Designing an antibody against a bacterial DUF1330 protein: problems with solutions

The target is a bacterial DUF1330 domain-containing protein, with this sequence: MAAYLLARVEVTDWDRYKEYTKKTPGAIAKYGGKFIVRAGDMVTLEGPEETRRVVLIEFPSFEKAKEFYYSHEYQEAKKLRAGAATGQFLAIDGVD
The starting antibody, numbered sequentially along each chain, heavy and then light, is: VH: EVQLQQSGPELEKPGASVKISCMASGYNILEAYMNWVKQSNGKSLEWIGNIDPLEDFTRYNQKFKDKATLTVDKSSSTAYMQLKSLTSEDSAVYYCARGGPGGRGSLFFPYWGQGTSVTVSS VL: DIVMTQSPATLSVTPGDRVSLSCRASQSIFFFLHWYQQKSHESPRLLIKYASQSVIPSRFSGSGSGSDFTLSINSVEPEDVGVYYCQNSYTKTRTFGSGTKLEIK

A model of the two together, with the target as the first chain:
Amino acid sequence: MAAYLLARVEVTDWDRYKEYTKKTPGAIAKYGGKFIVRAGDMVTLEGPEETRRVVLIEFPSFEKAKEFYYSHEYQEAKKLRAGAATGQFLAIDGVD
Amino acid sequence: EVQLQQSGPELEKPGASVKISCMASGYNILEAYMNWVKQSNGKSLEWIGNIDPLEDFTRYNQKFKDKATLTVDKSSSTAYMQLKSLTSEDSAVYYCARGGPGGRGSLFFPYWGQGTSVTVSS
Amino acid sequence: DIVMTQSPATLSVTPGDRVSLSCRASQSIFFFLHWYQQKSHESPRLLIKYASQSVIPSRFSGSGSGSDFTLSINSVEPEDVGVYYCQNSYTKTRTFGSGTKLEIK
Repeated sequence: MAAYLLARVEVTDWDRYKEYTKKTPGAIAKYGGKFIVRAGDMVTLEGPEETRRVVLIEFPSFEKAKEFYYSHEYQEAKKLRAGAATGQFLAIDGVD
Repeated sequence: EVQLQQSGPELEKPGASVKISCMASGYNILEAYMNWVKQSNGKSLEWIGNIDPLEDFTRYNQKFKDKATLTVDKSSSTAYMQLKSLTSEDSAVYYCARGGPGGRGSLFFPYWGQGTSVTVSS
Repeated sequence: DIVMTQSPATLSVTPGDRVSLSCRASQSIFFFLHWYQQKSHESPRLLIKYASQSVIPSRFSGSGSGSDFTLSINSVEPEDVGVYYCQNSYTKTRTFGSGTKLEIK
């Protein structure tokens, strides 16, 4: 059953953040991840306006989403965005 | 101040290709999607597509998917649109247009370049 | 694609007139409609987003939802001469109306 990683990211150093984004597709693919939202068009329908970059990645399972996040590959990539962005990263189990 | 400066007029023969540039200043080009719009006969407006300059991910209007190619060069802060296999129907003014900041797509365009005229001789 | 139909094609007015420009979508687009002004030899300028939210404090106001939209100018000035476009953003492919040309008599 599928699970998801939701990221909402406020970028403060775009040049450094780009270096991070070069590494993440490979790491995501290694753990069976697939982008299903990649900073696409967005409208805030209710509540405070969401102005951050929003990414949603589908993984084969909740375990795989967590395994990806704590993997050597992703944790090395994550160092590239240290000090360049802040945000919220959630792993969320899907329904059957 | 956000500014989008486009390359100058192009005169081309049928079958040729042309590459139009759009130089961004007043912000980091990676902060916002870049859109392209065609204006035919000084009136008709058509959205061509957009590009996420952070990841080079592109989206195209179906009508233009085999005509236009969108790219960005971060080092020169310049977005590009290449039009291939030119015909007289490609004669138009082409605009680059930027949405809001935040590194995400936008539904409307508050910032526009000055336009680039492309003329394809018959 | 959603077809945006604007009427009239040309509107000739006297300074001080209150005018309304019509934009109709081929299906409901809810409030995902934006208005632009294009003066001669200039690029388009965003006036209204989401049917009614003004971008520029001005004499321009937008109304409508669903498939019928109106751009109103409460007192036309000579500098308002230009072409006005509506733009759909309900669908992934953005589509524009054919424009209404505003002229001074």
Every structure and every effect described here was computed from modelled interfaces; none was measured at the bench.

Problem: If we make heavy L30F + G102Y + R104S, do we lose predicted affinity?

Solution: Yes, predicted affinity falls, so the starting antibody remains the current lead. In CDR-H1, F30 rests against the target's W14 and K18 just as L30 did. In CDR-H3, Y102 gains contact with target W14, where G102 only grazed the surface. R104, however, lay against target A39 and T51 and its side chain hydrogen-bonded to the backbone of T51; S104 merely brushes M42. Hydrogen bonds from heavy N28, P53 and G103 to the target vanish too. Serine is probably too short to replace arginine's reach, though the three substitutions can't be separated.

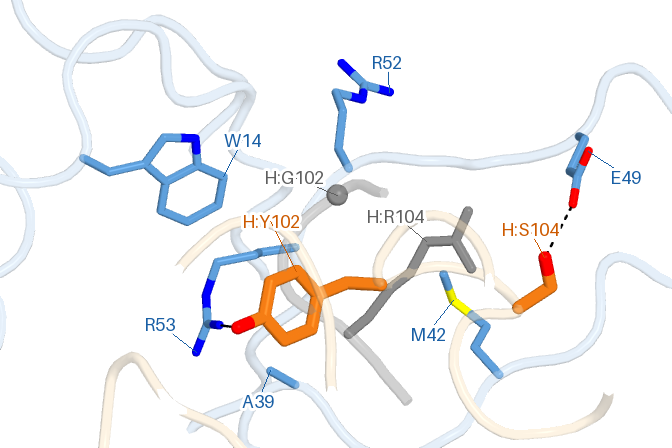
Heavy R104S and G102Y near target W14, A39, M42, E49, R52 and R53, with the old side chains gray, the new ones orange and the target's residues blue. Here and below, any dashes link polar atoms that lie close in one sampled model; the description keeps to bonds found in a majority of the models.

Problem: Does heavy L54Q + R104Y improve predicted binding, or is it a liability?

Solution: It's a serious liability by prediction, and the lead is unchanged. In CDR-H2, L54 nestles among target W14, Y17, K18, T21 and R53, and its backbone hydrogen-bonds to K18. R104 has the CDR-H3 contacts we have just met. For Q54 and Y104 the model settles on no reliable placement, so we can't read off new contacts. A plausible reason is that glutamine puts a polar group where leucine offered a greasy one.

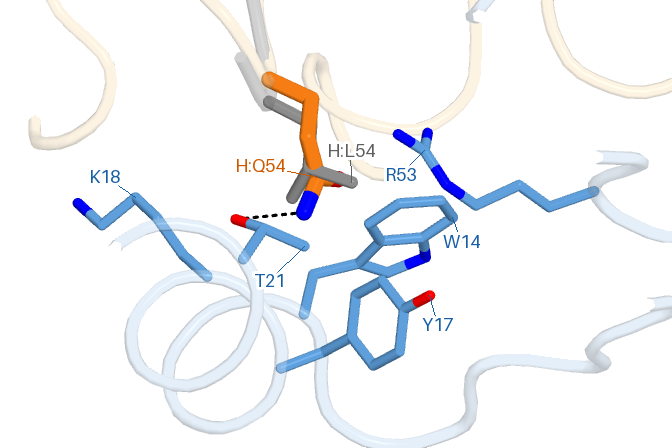
Heavy L54Q near target W14, Y17, K18, T21 and R53.

Problem: Would you keep the heavy E55D + F57I variant or drop it?

Solution: Keep it; predicted binding improves, and both substitutions enter the current lead. Both sit in CDR-H2. E55 formed salt bridges with target R38 and R53 and leaned on T21 and R38. D55 keeps both salt bridges and the contact with R38, and adds a hydrogen bond to T21. F57 had no steady contact with the target, while I57 rests against R38. The likely lesson is that the shorter acid keeps the negative charge these two arginines favor, but I57 may share the credit.

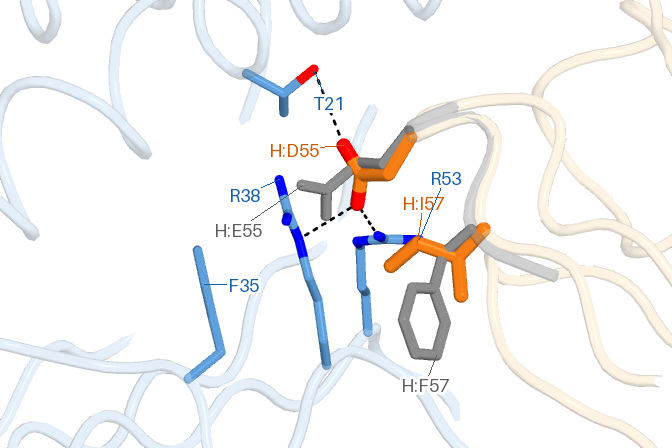
Heavy E55D and F57I near target T21, F35, R38 and R53.

Problem: Is the heavy D55F + light R94L variant worth synthesizing if my goal is tighter predicted binding?

Solution: No, it probably binds far worse, and the lead stands. D55 is the acid facing target R38 and R53. Light R94, in CDR-L3, forms a salt bridge with the target's D41. The new side chains have no dependable modelled position, but neither phenylalanine nor leucine carries a charge, so neither can restore a salt bridge. That probably accounts for some of the drop; how much belongs to each chain stays open.

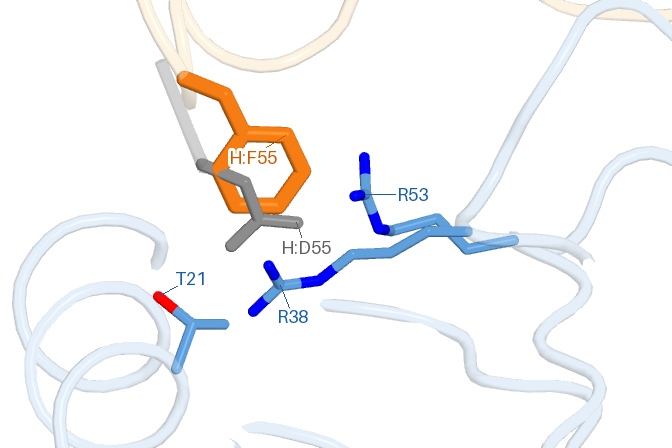
Heavy D55F near target T21, R38 and R53.

Problem: With respect to the target, would you kindly let me know whether the heavy L54F + D55N + G105R variant is predicted to be an improvement on the current lead?

Solution: No, it is predicted to be a large step backward, and nothing is carried forward. F54 keeps every contact L54 had, including the backbone hydrogen bond to target K18. N55 only skims K18 and R38, with both salt bridges gone. In CDR-H3, G105 shared a backbone-to-backbone hydrogen bond with target A39; R105 loses it and just brushes D41 and M42. Heavy D52 also loses its salt bridge with R53, and I57 leaves R38. Asparagine's lack of charge likely hurts beside two arginines, though R105 may matter as much.

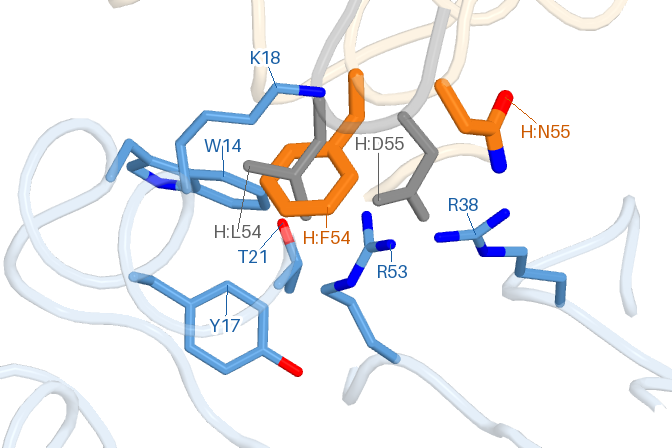
Heavy L54F and D55N near target W14, Y17, K18, T21, R38 and R53.

Problem: If we introduced light F32L + Y90N, should we expect the binder to improve?

Solution: Yes, improvement is expected, and both substitutions join the lead. F32, in CDR-L1, sits against the target's V43, and L32 does the same. Position 90, in CDR-L3, has no steady contact before or after. The visible change is next door: light F31 now reaches target V43 and L45. Perhaps the smaller leucine leaves room for it. Heavy R104 shifts from A39 to M42, and heavy G103 loses a backbone hydrogen bond to R53. What Y90N contributes is unknown.

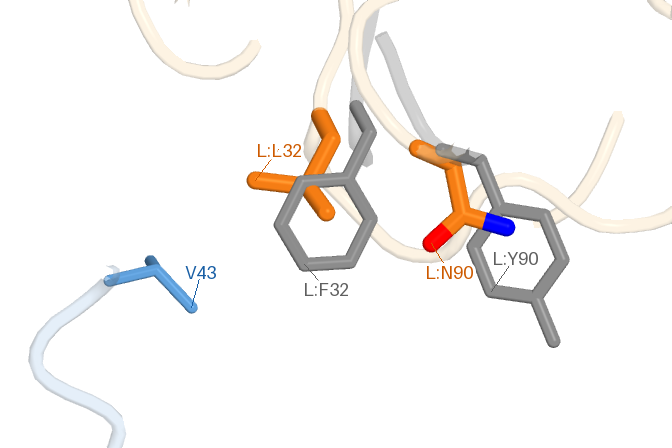
Light F32L and Y90N near target V43.

Problem: If we make heavy D55N + light Y50L, do we lose predicted affinity?

Solution: Yes, affinity is predicted to fall, and the lead is kept as it was. N55 still lies against target R38 and hydrogen-bonds to it, but the salt bridges with R38 and R53 are gone. In CDR-L2, Y50 touched target V43; L50 has no steady contact. A new salt bridge between heavy D56 and target K18 doesn't rescue the variant. A neutral hydrogen bond is probably a weak substitute for a charge pair here, although Y50L may also contribute.

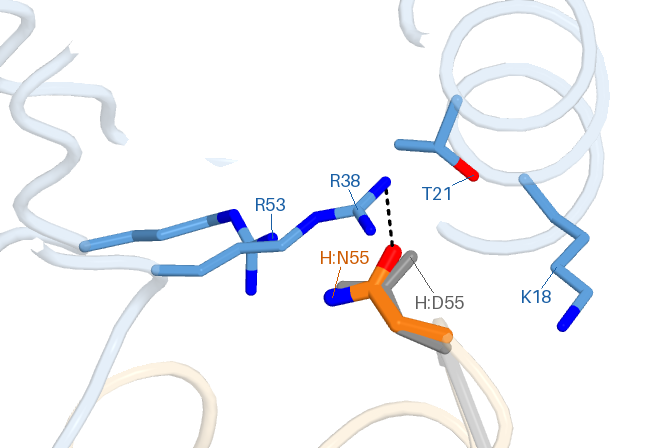
Heavy D55N near target K18, T21, R38 and R53.

Problem: Does heavy L54P + I57K + G105S improve predicted binding, or is it a liability?

Solution: It's a liability, and a large one by prediction, so the lead doesn't move. P54 keeps only target W14 from L54's whole set of contacts and loses the backbone hydrogen bond to K18. K57 hardly meets R38, where I57 rested. At 105, glycine and serine alike make only glancing contact. Heavy R104 leaves M42 and comes near R53, another positive charge. Proline's smaller side chain probably can't cover what leucine covered, but three substitutions arrived together.

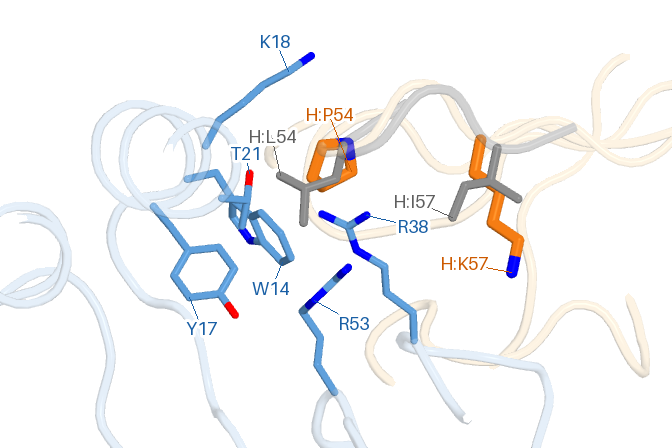
Heavy L54P and I57K near target W14, Y17, K18, T21, R38 and R53.

Problem: Would you keep the heavy L54F + G102S variant or drop it?

Solution: Drop it; predicted binding suffers, and the lead remains. F54 again reproduces all of L54's contacts. S102 even gains a hydrogen bond to target E49, where G102 only grazed T51, R52 and R53. Against that, heavy L30 leaves K18, D52 loses its salt bridge with R53, and I57 leaves R38. These mixed gains and losses don't clearly explain the result, a reminder that keeping the same neighbors doesn't guarantee an equally good fit.

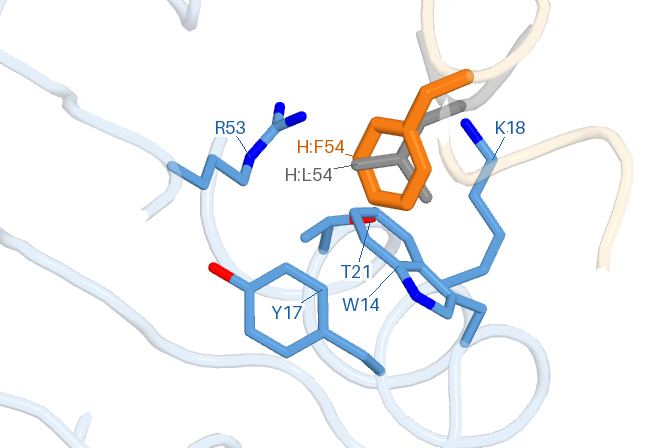
Heavy L54F near target W14, Y17, K18, T21 and R53.

Problem: Is the heavy D52Y + L107I + light R94L variant worth synthesizing if my goal is tighter predicted binding?

Solution: No, it probably binds much worse, and the lead holds. In CDR-H2, D52 had a salt bridge with target R53; Y52 lies against A39 instead. In CDR-H3, I107 stays on target D41 as L107 did. Light L94 has no steady contact, so R94's salt bridge with D41 is lost. New contacts elsewhere, including a salt bridge from heavy D56 to K18, don't compensate. Leucine can't pair with an acid, which is a likely part of the cost, but D52Y could be another.

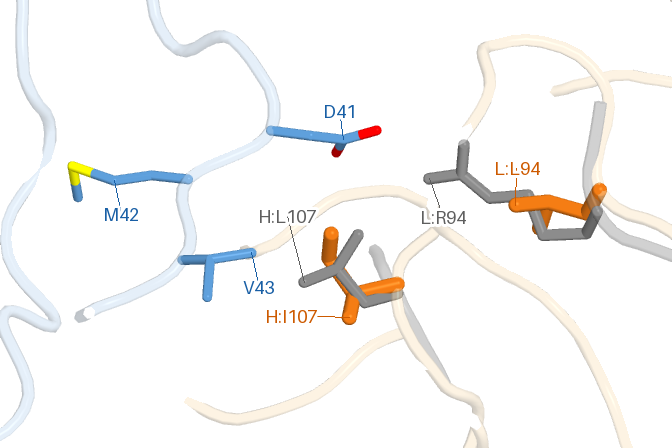
Heavy L107I and light R94L near target D41, M42 and V43.

Problem: With respect to the target, would you kindly let me know whether the heavy E31G + D52N variant is predicted to be an improvement on the current lead?

Solution: No, the two are predicted to be roughly equal, and the lead is retained. In CDR-H1, E31 rested on target W14, which G31 only grazes. N52 loses the salt bridge with R53 and just skims A39 and R53. Heavy D55 also loses its salt bridge with R53, while heavy G105 gains a backbone-to-backbone hydrogen bond with G40. On contacts alone we would expect a decline, so they don't explain the tie.

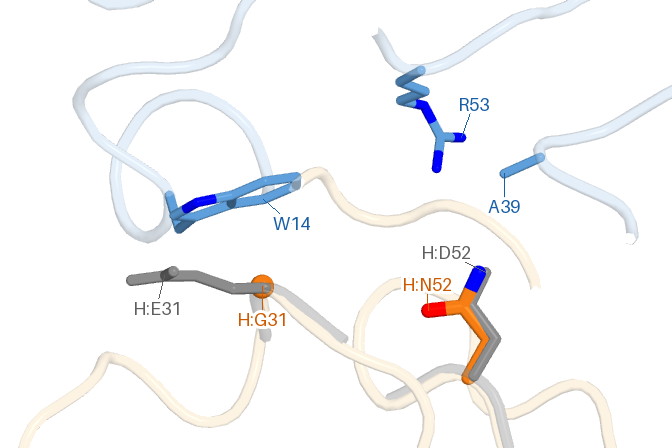
Heavy D52N and E31G near target W14, A39 and R53.

Problem: If we introduced heavy N28I + L54W + R104V, should we expect the binder to improve?

Solution: No, expect a steep decline; the lead is unchanged. I28, in CDR-H1, still touches target W14 but loses N28's hydrogen bond to D15. W54 meets only T21 and R38, giving up W14, Y17, K18 and R53 along with the backbone hydrogen bond to K18. V104 keeps T51 but loses R104's salt bridge with E49, its contact with M42 and its hydrogen bond to the backbone of E50. Tryptophan is probably too bulky for leucine's place, though the other two losses may weigh as well.

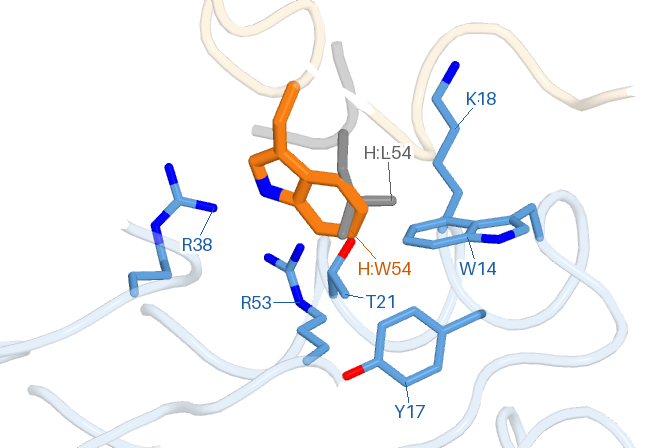
Heavy L54W near target W14, Y17, K18, T21, R38 and R53.

Problem: If we make heavy Y33Q + T58I + P101G, do we lose predicted affinity?

Solution: No, we are predicted to gain it, and all three substitutions enter the lead. In CDR-H1, Q33 keeps the side-chain hydrogen bond to the backbone of target A39 that Y33 made. Positions 58 and 101 have no steady contact before or after. Nearby, heavy D52 and D55 now rest against A39, and D56 forms a salt bridge with K18, while D52 gives up its salt bridge with R53. Perhaps the slimmer glutamine lets CDR-H2 sit closer, but the gain can't be assigned to one substitution.

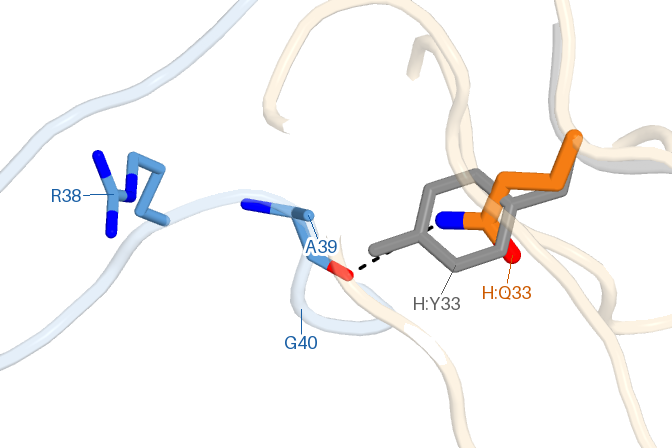
Heavy Y33Q near target R38, A39 and G40.

Problem: Does heavy D52G + L54Y improve predicted binding, or is it a liability?

Solution: It's a major liability by prediction, and the lead stays put. G52 has no side chain to rest on target A39. Y54 keeps W14, R53 and the backbone hydrogen bond to K18, and adds a hydrogen bond to R53, but it no longer lies against Y17, K18 or T21. Heavy Q33 loses its hydrogen bond to A39, and D55 leaves R38 and A39. One new polar contact probably doesn't repay the lost greasy ones.

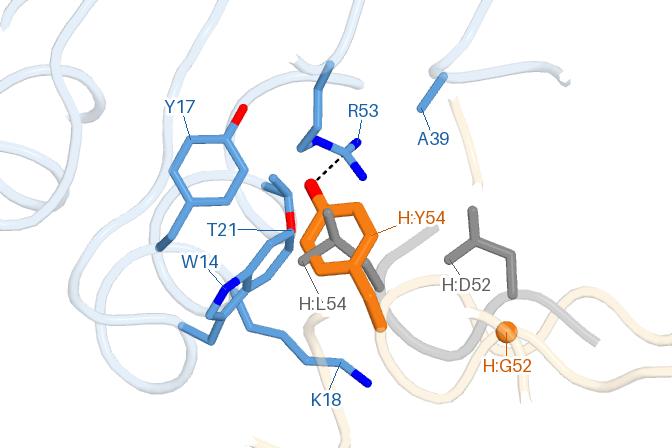
Heavy L54Y and D52G near target W14, Y17, K18, T21, A39 and R53.

Problem: Would you keep the heavy I58T + G103N + light F30Y variant or drop it?

Solution: Either way; predicted binding doesn't shift, and the lead is left as it was. Heavy 58 and light 30, in CDR-L1, lack steady contact before and after. In CDR-H3, N103 hydrogen-bonds to the backbone of target G40 and V54 and touches M42 and V54, where G103 only grazed its neighbors. Meanwhile I57 leaves R38. The gains and the loss may roughly cancel.

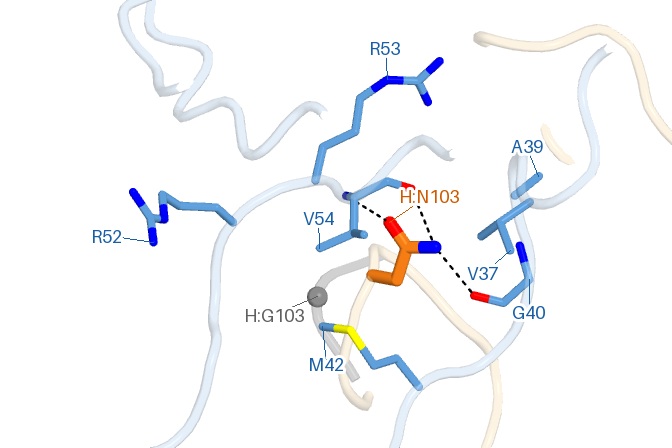
Heavy G103N near target V37, A39, G40, M42, R52, R53 and V54.

The best design is therefore the lead that came out of heavy Y33Q + T58I + P101G, which also carries heavy E55D + F57I and light F32L + Y90N. It is predicted to bind far better than the starting antibody, and its sequence is: VH: EVQLQQSGPELEKPGASVKISCMASGYNILEAQMNWVKQSNGKSLEWIGNIDPLDDIIRYNQKFKDKATLTVDKSSSTAYMQLKSLTSEDSAVYYCARGGGGGRGSLFFPYWGQGTSVTVSS VL: DIVMTQSPATLSVTPGDRVSLSCRASQSIFFLLHWYQQKSHESPRLLIKYASQSVIPSRFSGSGSGSDFTLSINSVEPEDVGVYYCQNSNTKTRTFGSGTKLEIK

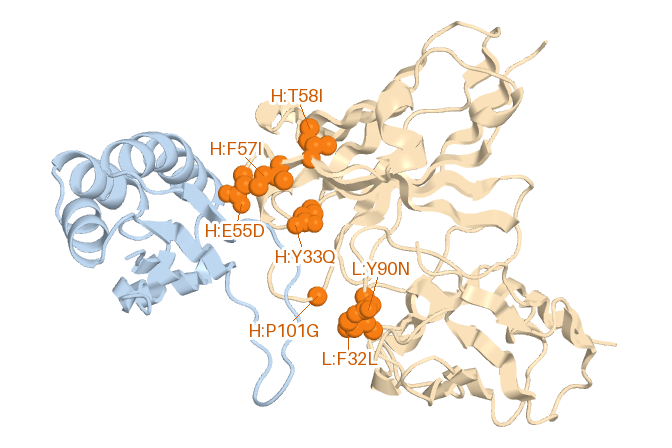
The whole final complex, with the target pale blue, the binder pale orange and the side chains that differ from the start shown as orange spheres.

What does this target want from a binder? The predictions favor leucine at heavy 54, against target W14, Y17, K18, T21 and R53: variants with Q, F, P, W or Y there all fell, though always with other substitutions present. They favor an acid at heavy 55 facing R38 and R53, with aspartate in the best design; avoid neutral N or F. Keep light R94 for the target's D41, since both variants with leucine there dropped sharply. Keep heavy R104 as well, because S, Y and V all came with losses. Small greasy side chains suit heavy 57, near R38, and light 32, near V43, where light F31 can also reach L45. A modest polar side chain, glutamine, serves heavy 33. Be wary of replacing the glycines at heavy 102 and 105. Heavy D52 is less clear: its salt bridge with R53 seems dispensable, yet Y and G appeared only in variants that fell badly. None of these lessons was isolated by a single substitution, so treat each as a lead to test.